# Fitting a nanobody to a carbohydrate-binding module

A site made largely of β-strands poses a chemical problem: its hydrophobic side chains lie among charged and polar ones, and a binder must cover the former without stranding the latter away from water. Here the target is the putative carbohydrate-binding module of a glycosyl hydrolase family 98 protein from Actinoplanes xinjiangensis, and the binder is a nanobody. Nothing is measured here: all structures and effects on binding come from a model.

Target sequence: MDLEPVAGAALIRVTAASVFDLPCATNTDRDRERAVRFAVPRGYGGFRSRVVSSGIRDIARLDVRGDNKTLTSVPFTPGQSEVDVSTAVAGHAVLELRITCARPGGAVTFFNAALTR

Starting nanobody: QVQLVESGGGSVQPGESLRLSCQASGRLSEFPMVAWYRQAPGKQRELVARILLSGTPLYGDSAWGRFTISRDNTRNTVYLQMTSLNVEDTAVYYCNGIRYDPRNGFGLADYWGRGTQVTVSS

Backbone model:
Amino acid sequence: MDLEPVAGAALIRVTAASVFDLPCATNTDRDRERAVRFAVPRGYGGFRSRVVSSGIRDIARLDVRGDNKTLTSVPFTPGQSEVDVSTAVAGHAVLELRITCARPGGAVTFFNAALTR
Amino acid sequence: QVQLVESGGGSVQPGESLRLSCQASGRLSEFPMVAWYRQAPGKQRELVARILLSGTPLYGDSAWGRFTISRDNTRNTVYLQMTSLNVEDTAVYYCNGIRYDPRNGFGLADYWGRGTQVTVSS
């Protein structure tokens, strides 16, 4: 799933339609990793989101990447957990959110995801 | 104050069906995620299913293939349709909702219902 960020305001709340998850899908080669990508418009230097994990079966890792470079990694273990993700993305053209999971099952869900100035 | 109220629990025989309801006292559209959890005696609480505002579901192992989560915005209600029930499904079922915190645009507020008992016995 590829998403375009909402342009304009510095502290914009992503609409309900942009609440989304990255699932720990089946571990076929096509499903072992899941990613979503956003263009980073000029003038945006930050990314933030509240992230909630649900049903994770084993260790999972969320990578926030800019132009194929990992900027932040966040681990998740089984159970529900909630973390604030805040990453500097200035100078990058493409933001990627990528999950890698040791076992299939569960997901991480992004709330209030936004690019910030 | 926003509340989540479960209903539809009860006693049934193995193989039968039940539909649980979780009704939000406010607008369901304010809840980007609603989940059903259950807890059987002596066990840890486990995720049964959850649904995003988009309608995207996620099912736990216990529910896969037998249970369906859905939402009805006109009734402000999330449903858990349970079929092919067996004795291992006996538990208290809890509705959990995550709402955007209206005082803090980055924050989330977590809401739990009081639960509804489901008992499967012959």

Numbering runs sequentially along each chain and follows no antibody scheme. Residues of the target are marked "target"; all others are the binder's. Each trial edits the incumbent, the best design so far, and is compared with it.

## CDR3 and the neighbouring loops

Trial 1. M33 in CDR1 rests on target F111, and F106 in CDR3 lies against target R48, S49 and D84. Is the M33L, F106Y variant worse at binding than the incumbent?

Prediction: Yes, far worse. The model cannot place the variant reliably. Leucine branches where methionine is slender, and tyrosine adds a hydroxyl, so either could spoil a close fit.

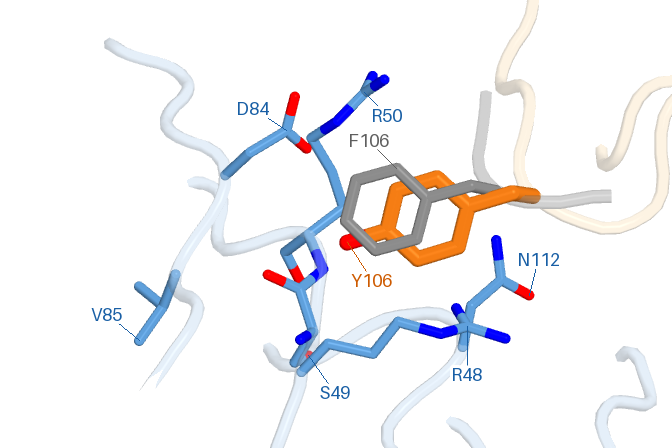
F106Y near target R48, S49 and D84, with the old side chain gray, the new one orange and target residues blue. Throughout, dashed lines are the polar contacts of just the one model drawn; the discussion ignores those that don't recur across predictions.

Trial 2. L53 in CDR2 touches target A16, F106 sits on target R48, S49 and D84, and L108 in CDR3 covers target R50 and F111. Should we expect L53Y, F106N and L108F to boost binding?

Prediction: No, expect a steep decline. No dependable binding geometry emerges. Asparagine gives up a broad nonpolar face while two leucines grow into rings, and these effects cannot be separated.

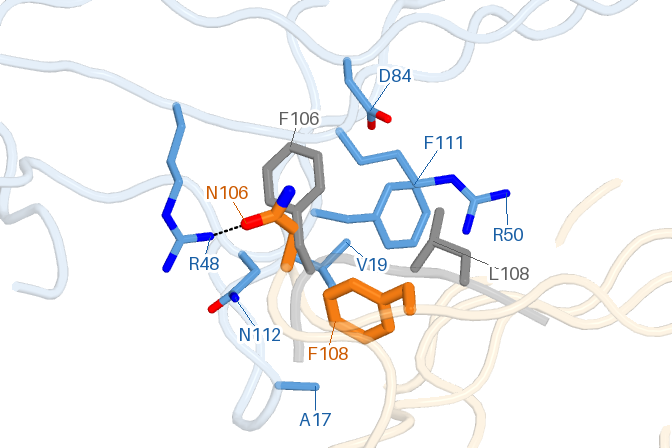
L108F and F106N near target R48, R50, D84 and F111.

Trial 3. T56 in CDR2 grazes target D21, and F106 contacts target R48, S49 and D84. Would the nanobody bind better or worse after T56D and F106W?

Prediction: Much worse, with no trustworthy model of the complex. The aspartate may repel target D21, or tryptophan may be too large for the phenylalanine's place.

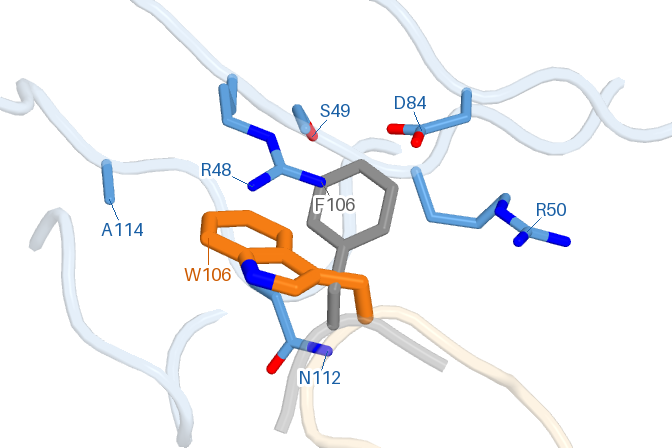
F106W near target R48, S49 and D84.

Trial 4. M33 meets target F111, L53 meets target A16, and F106 meets target R48, S49 and D84. Is the M33F, L53Y, F106L variant an improvement over the incumbent?

Prediction: No, it is a step backward, and its placement is uncertain. Every replacement of F106 so far accompanies a decline, which suggests that phenylalanine suits this spot, although other edits could be responsible each time.

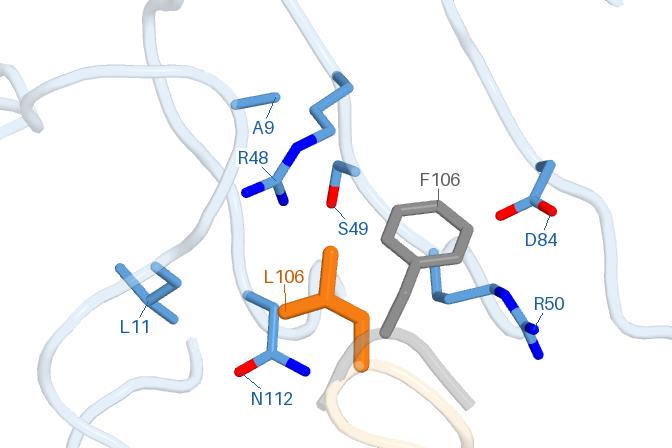
F106L near target R48, S49 and D84.

## Around target F111 and N112

Trial 5. P32 in CDR1 nestles against target V19 and F111, and L52 in CDR2 leans on target T109. How do P32N and L52P affect affinity?

Prediction: Affinity drops sharply, and the model finds no convincing pose. Asparagine brings a polar amide to a hydrophobic patch, while proline may distort the CDR2 backbone. Either could explain the loss.

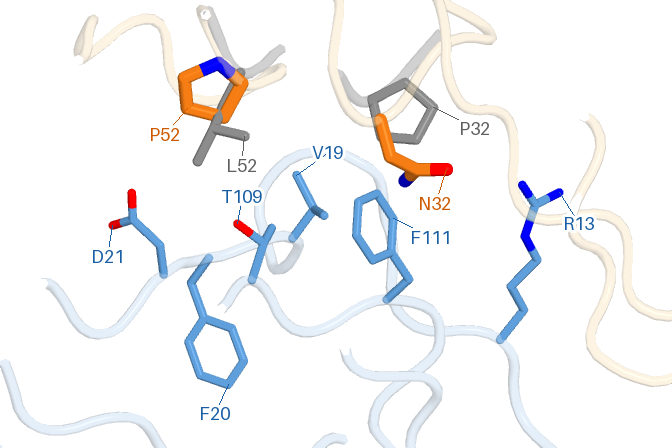
P32N and L52P, overlaid on the earlier design's pose, near target V19, T109 and F111.

Trial 6. Within CDR3, Y100 lies on target F111 and N112, and L108 on target R50 and F111. Is the Y100D, L108I variant worse at binding than the incumbent?

Prediction: No, they are comparable, and the incumbent stays. D100 hydrogen-bonds to target N112, while I108 keeps the leucine's partners and adds target E82. F106 reaches target A114, but the backbone of G105 loses its hydrogen bond to target N112. Gains and losses may cancel, and the ring at position 100 seems dispensable.

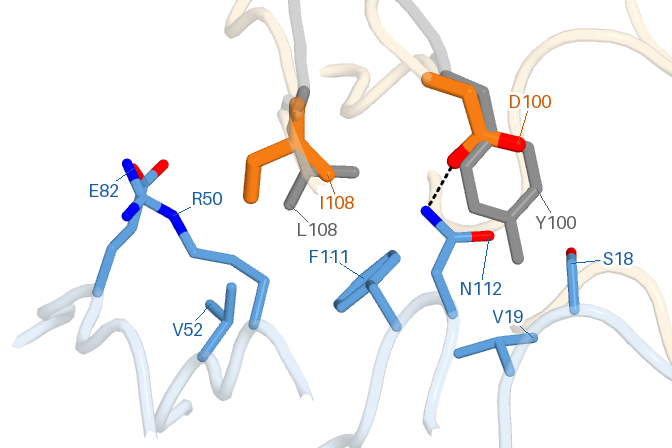
L108I and Y100D near target R50, E82, F111 and N112.

Trial 7. P57 in CDR2 has no lasting contact with the target, while Y100 rests on target F111 and N112. Should we expect P57E and Y100P to boost binding?

Prediction: Yes, a boost is likely, and both edits enter the incumbent. E57 finds no steady partner, and P100 only brushes target N112. The gains lie elsewhere: M33 packs against target T109, binder R50 hydrogen-bonds to that same threonine, and F106 reaches target A114. Moving a proline out of one loop and placing one in another may let the nanobody settle differently, but neither edit can be credited alone.

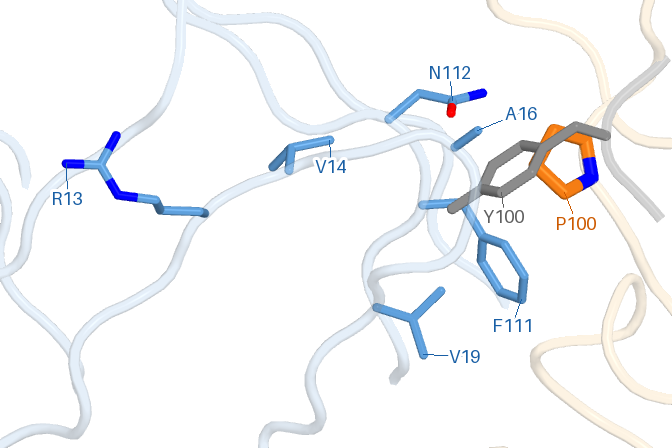
Y100P near target V19, F111 and N112.

Trial 8. L108 now sits among target R50, E82 and F111. Would the nanobody bind better or worse after L108W?

Prediction: Far worse, with no reliable pose. This single edit points to a size limit: the space accepts leucine and apparently isoleucine, but probably cannot hold an indole. The decline in trial 2, which includes L108F, fits that reading.

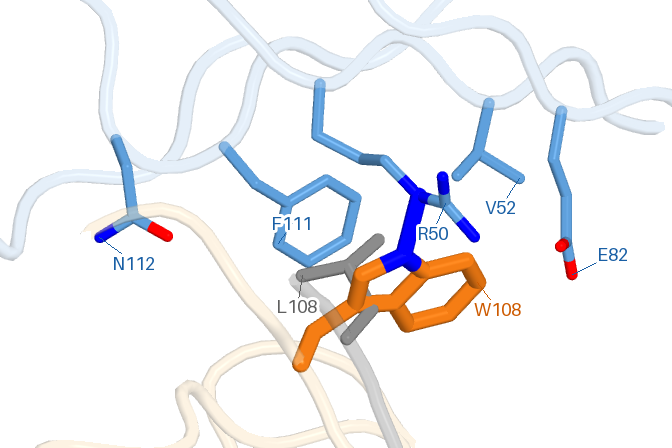
L108W near target R50, E82 and F111.

Trial 9. G105 in CDR3 now makes only glancing contact with target N112. Is the G105P variant an improvement over the incumbent?

Prediction: Yes, an improvement, and G105P is carried forward. The backbone at 105 hydrogen-bonds to target N112 again, and L52 packs on target T109. Proline has no backbone NH, so its carbonyl must be the acceptor. Replacing flexible glycine plausibly holds the loop in a shape suited to that bond.

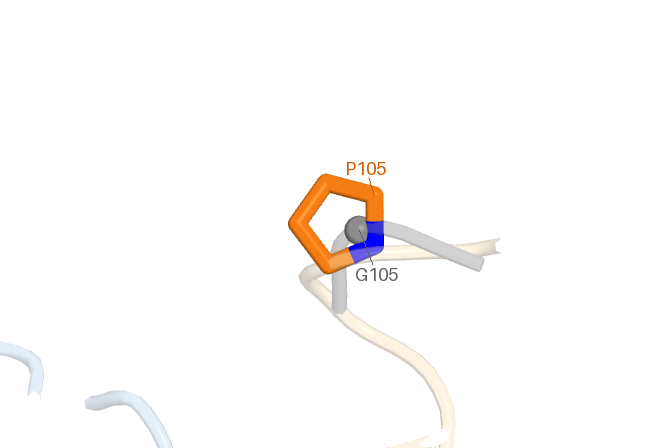
G105P, with no target residue close enough to be drawn.

## From CDR2 across to CDR3

Trial 10. L58 in CDR2 spans target S54 and G106. What does L58V do to affinity?

Prediction: Affinity decreases greatly. V58 still touches target G106 but no longer target S54. Valine is one carbon shorter and branches next to the backbone, so it probably lacks the reach to cover both small residues.

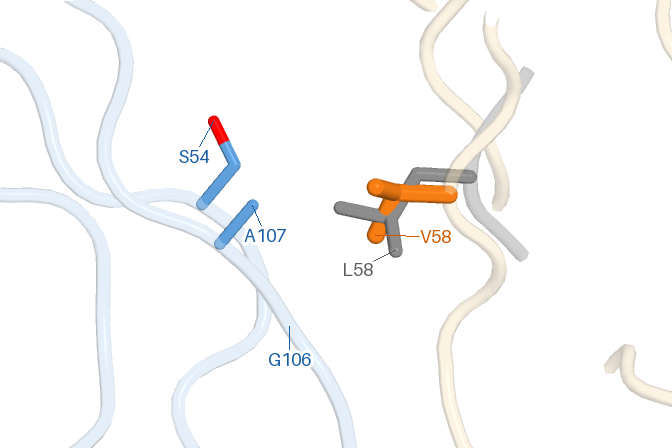
L58V near target S54, G106 and A107.

Trial 11. P32 contacts target V19 and F111. Binder R50 in CDR2 forms a salt bridge with target D21 and a hydrogen bond with target T109, and N96 in CDR3 skims target Q80. Is the P32Y, R50I, N96T variant worse at binding than the incumbent?

Prediction: Yes, by a wide margin, and its pose is unresolved. Isoleucine can make neither of the arginine's polar interactions, and tyrosine may crowd the proline's place. Both are plausible causes, and N96T may also contribute.

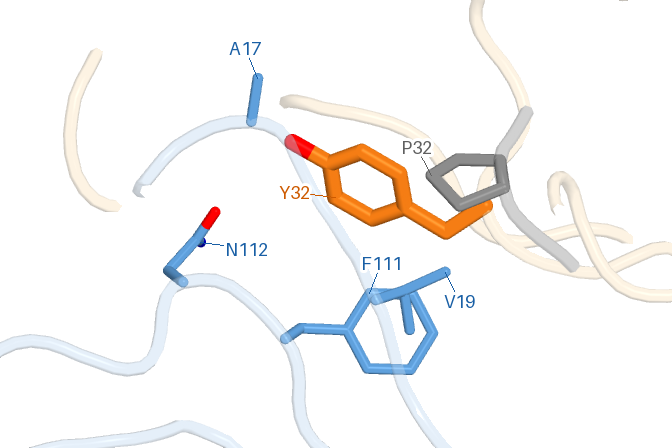
P32Y, overlaid on the earlier design's pose, near target V19 and F111.

Trial 12. In CDR3, N104 and D110 have no stable target partners, and G107 lightly touches target R50 and N112. Should we expect N104D, G107R and D110Y to boost binding?

Prediction: Yes, expect a gain, and all three edits join the incumbent. Y110 hydrogen-bonds to target E82, while D104 stays unengaged and R107 just brushes target R50. Trading a negative charge for a longer hydrogen-bond donor suits a nearby glutamate. That is the most visible explanation, though no variant isolates it.

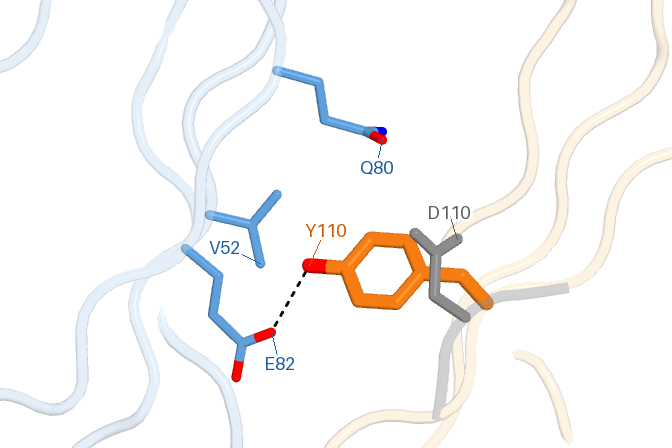
D110Y near target V52, Q80 and E82.

Trial 13. I98 in CDR3 presses against target F111. Would the nanobody bind better or worse after I98F?

Prediction: Considerably worse. F98 still contacts target F111, and F106 picks up target A114. However, the F106 backbone loses a hydrogen bond to target R50, and L108 parts from target E82. The larger ring seems to keep its own contact by displacing the rest of the loop.

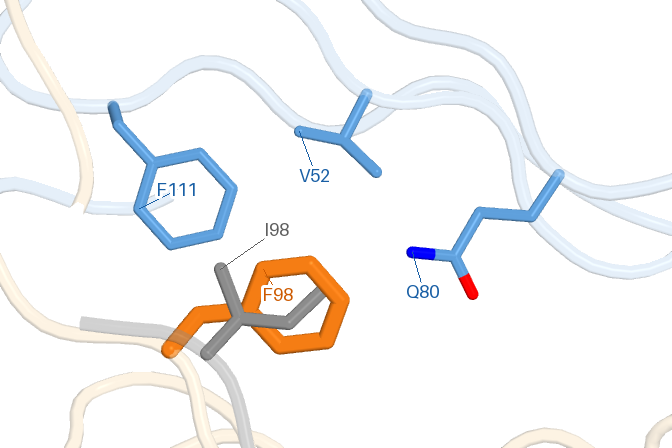
I98F near target V52, Q80 and F111.

## CDR1 and the margins of the site

Trial 14. M33 lies across target T109 and F111. Is the M33S variant an improvement over the incumbent?

Prediction: No, it is a large step backward, and the model cannot settle on a pose. Serine is probably too short and polar to replace methionine's packing. The earlier leucine and phenylalanine variants also decline, so shape may matter too, although both carry other edits.

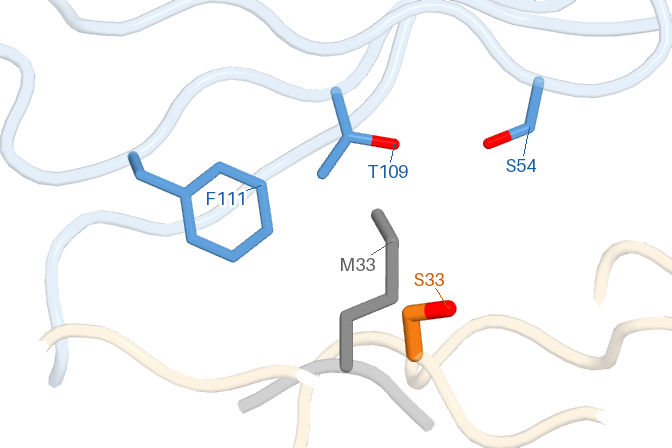
M33S near target S54, T109 and F111.

Trial 15. E30 in CDR1 makes no persistent target contact, while M33 covers target T109 and F111. How do E30D and M33S together affect affinity?

Prediction: Affinity falls steeply. Here a pose is available: D30 has no steady partner, and S33 touches target F111 but not target T109. A new hydrogen bond from binder R50 to target S54 does not appear to compensate. Given trial 14, the serine is the likely cause.

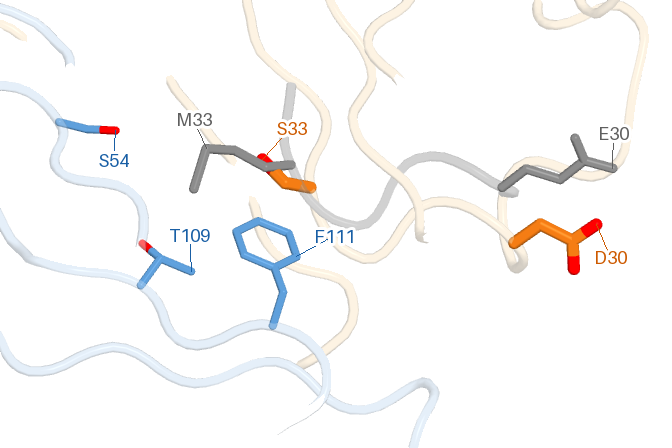
M33S and E30D, shown with target S54, T109 and F111.

Trial 16. L58 rests on target S54 and G106, L108 on target R50, E82 and F111, and Y110 hydrogen-bonds to target E82. Is the L58I, L108Q, Y110N variant worse at binding than the incumbent?

Prediction: Yes, much worse, with no credible placement. Isoleucine branches early, as valine does at 58; glutamine puts a polar group beside target F111; and asparagine may fall short of target E82. Any of these could contribute.

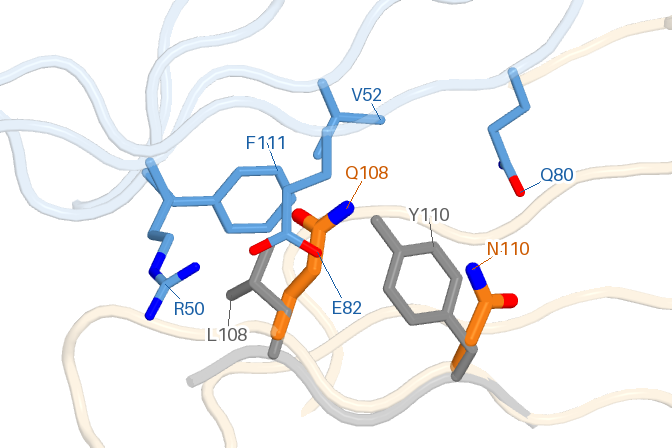
L108Q and Y110N, overlaid on the earlier design's pose, near target R50, E82 and F111.

Trial 17. E30 has no steady partner, and T56 only grazes target D21. Should we expect E30D and T56S to boost binding?

Prediction: No, expect no change, so neither edit is kept. D30 remains unengaged, and S56 hydrogen-bonds to target D21. The bond may add little because it replaces interactions with water.

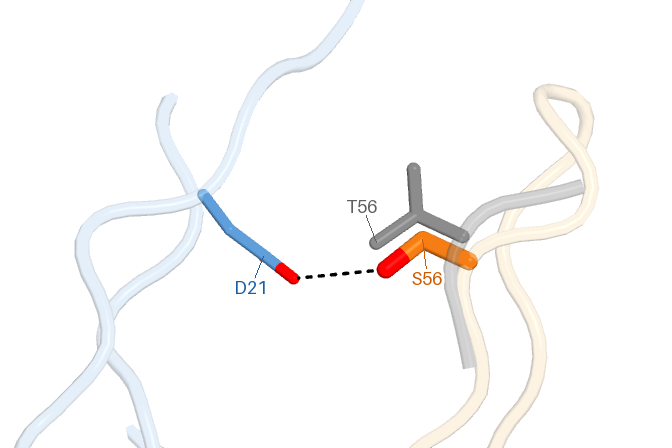
T56S beside target D21.

Trial 18. T56 remains at the edge of contact with target D21. Would the nanobody bind better or worse after T56S alone?

Prediction: Neither, it should be similar, and the incumbent stands. S56 again bonds to target D21, while binder R50 loses its hydrogen bond to target T109. Taken with trial 17, this suggests that the extra bond offers little by itself.

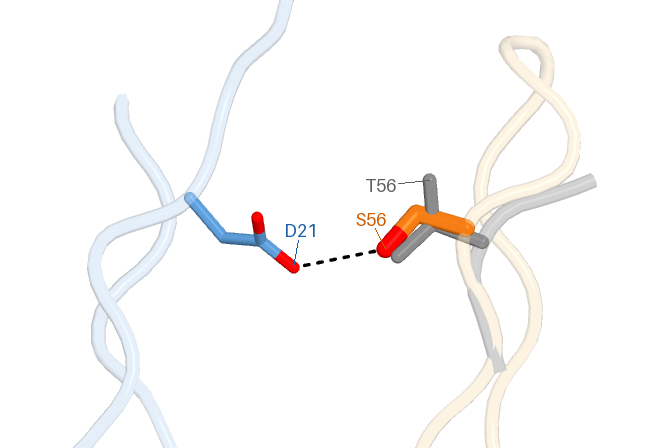
T56S alone beside target D21.

## What this target asks of a binder

The best design carries P57E, Y100P, N104D, G105P, G107R and D110Y. It is predicted to bind far better than the starting nanobody, with moderate confidence in the modelled interface.

Final nanobody: QVQLVESGGGSVQPGESLRLSCQASGRLSEFPMVAWYRQAPGKQRELVARILLSGTELYGDSAWGRFTISRDNTRNTVYLQMTSLNVEDTAVYYCNGIRPDPRDPFRLAYYWGRGTQVTVSS

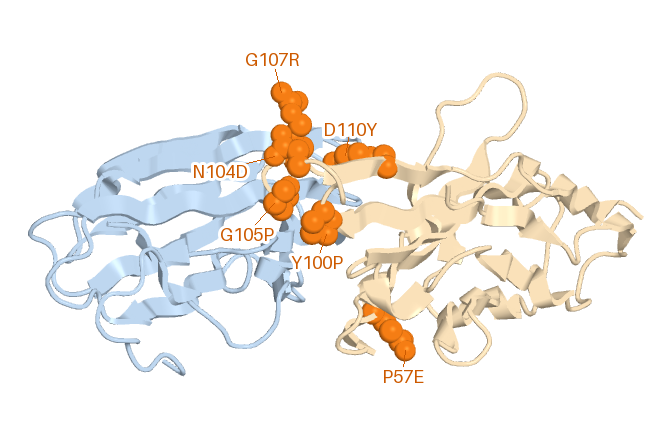
The final complex, with the target pale blue, the binder pale orange and side chains that differ from the start as orange spheres.

The predictions favor closely fitted nonpolar side chains around target F111: proline at 32, methionine at 33, isoleucine at 98, and leucine or perhaps isoleucine at 108. Beside them, L52 covers target V19 and T109, L58 spans target S54 and G106, and framework L47 also meets target S54. F106 packs on target R48 and bonds through its backbone to target R50. The case for keeping P32, L52 and F106 rests on combined edits.

Polar partners surround this core in the model. Binder R50 pairs with target D21 and T109, framework D61 forms a salt bridge with target R57, framework Y37 bonds to target Q80, and Y110 bonds to target E82.

The predicted gains come from positions that touch the target lightly or seem dispensable, with proline at 105 the only one shown in isolation. The predictions argue against bulky rings at 98 and 108, against shortening 33 or 58, and against counting on an added hydrogen bond at 56 to strengthen binding.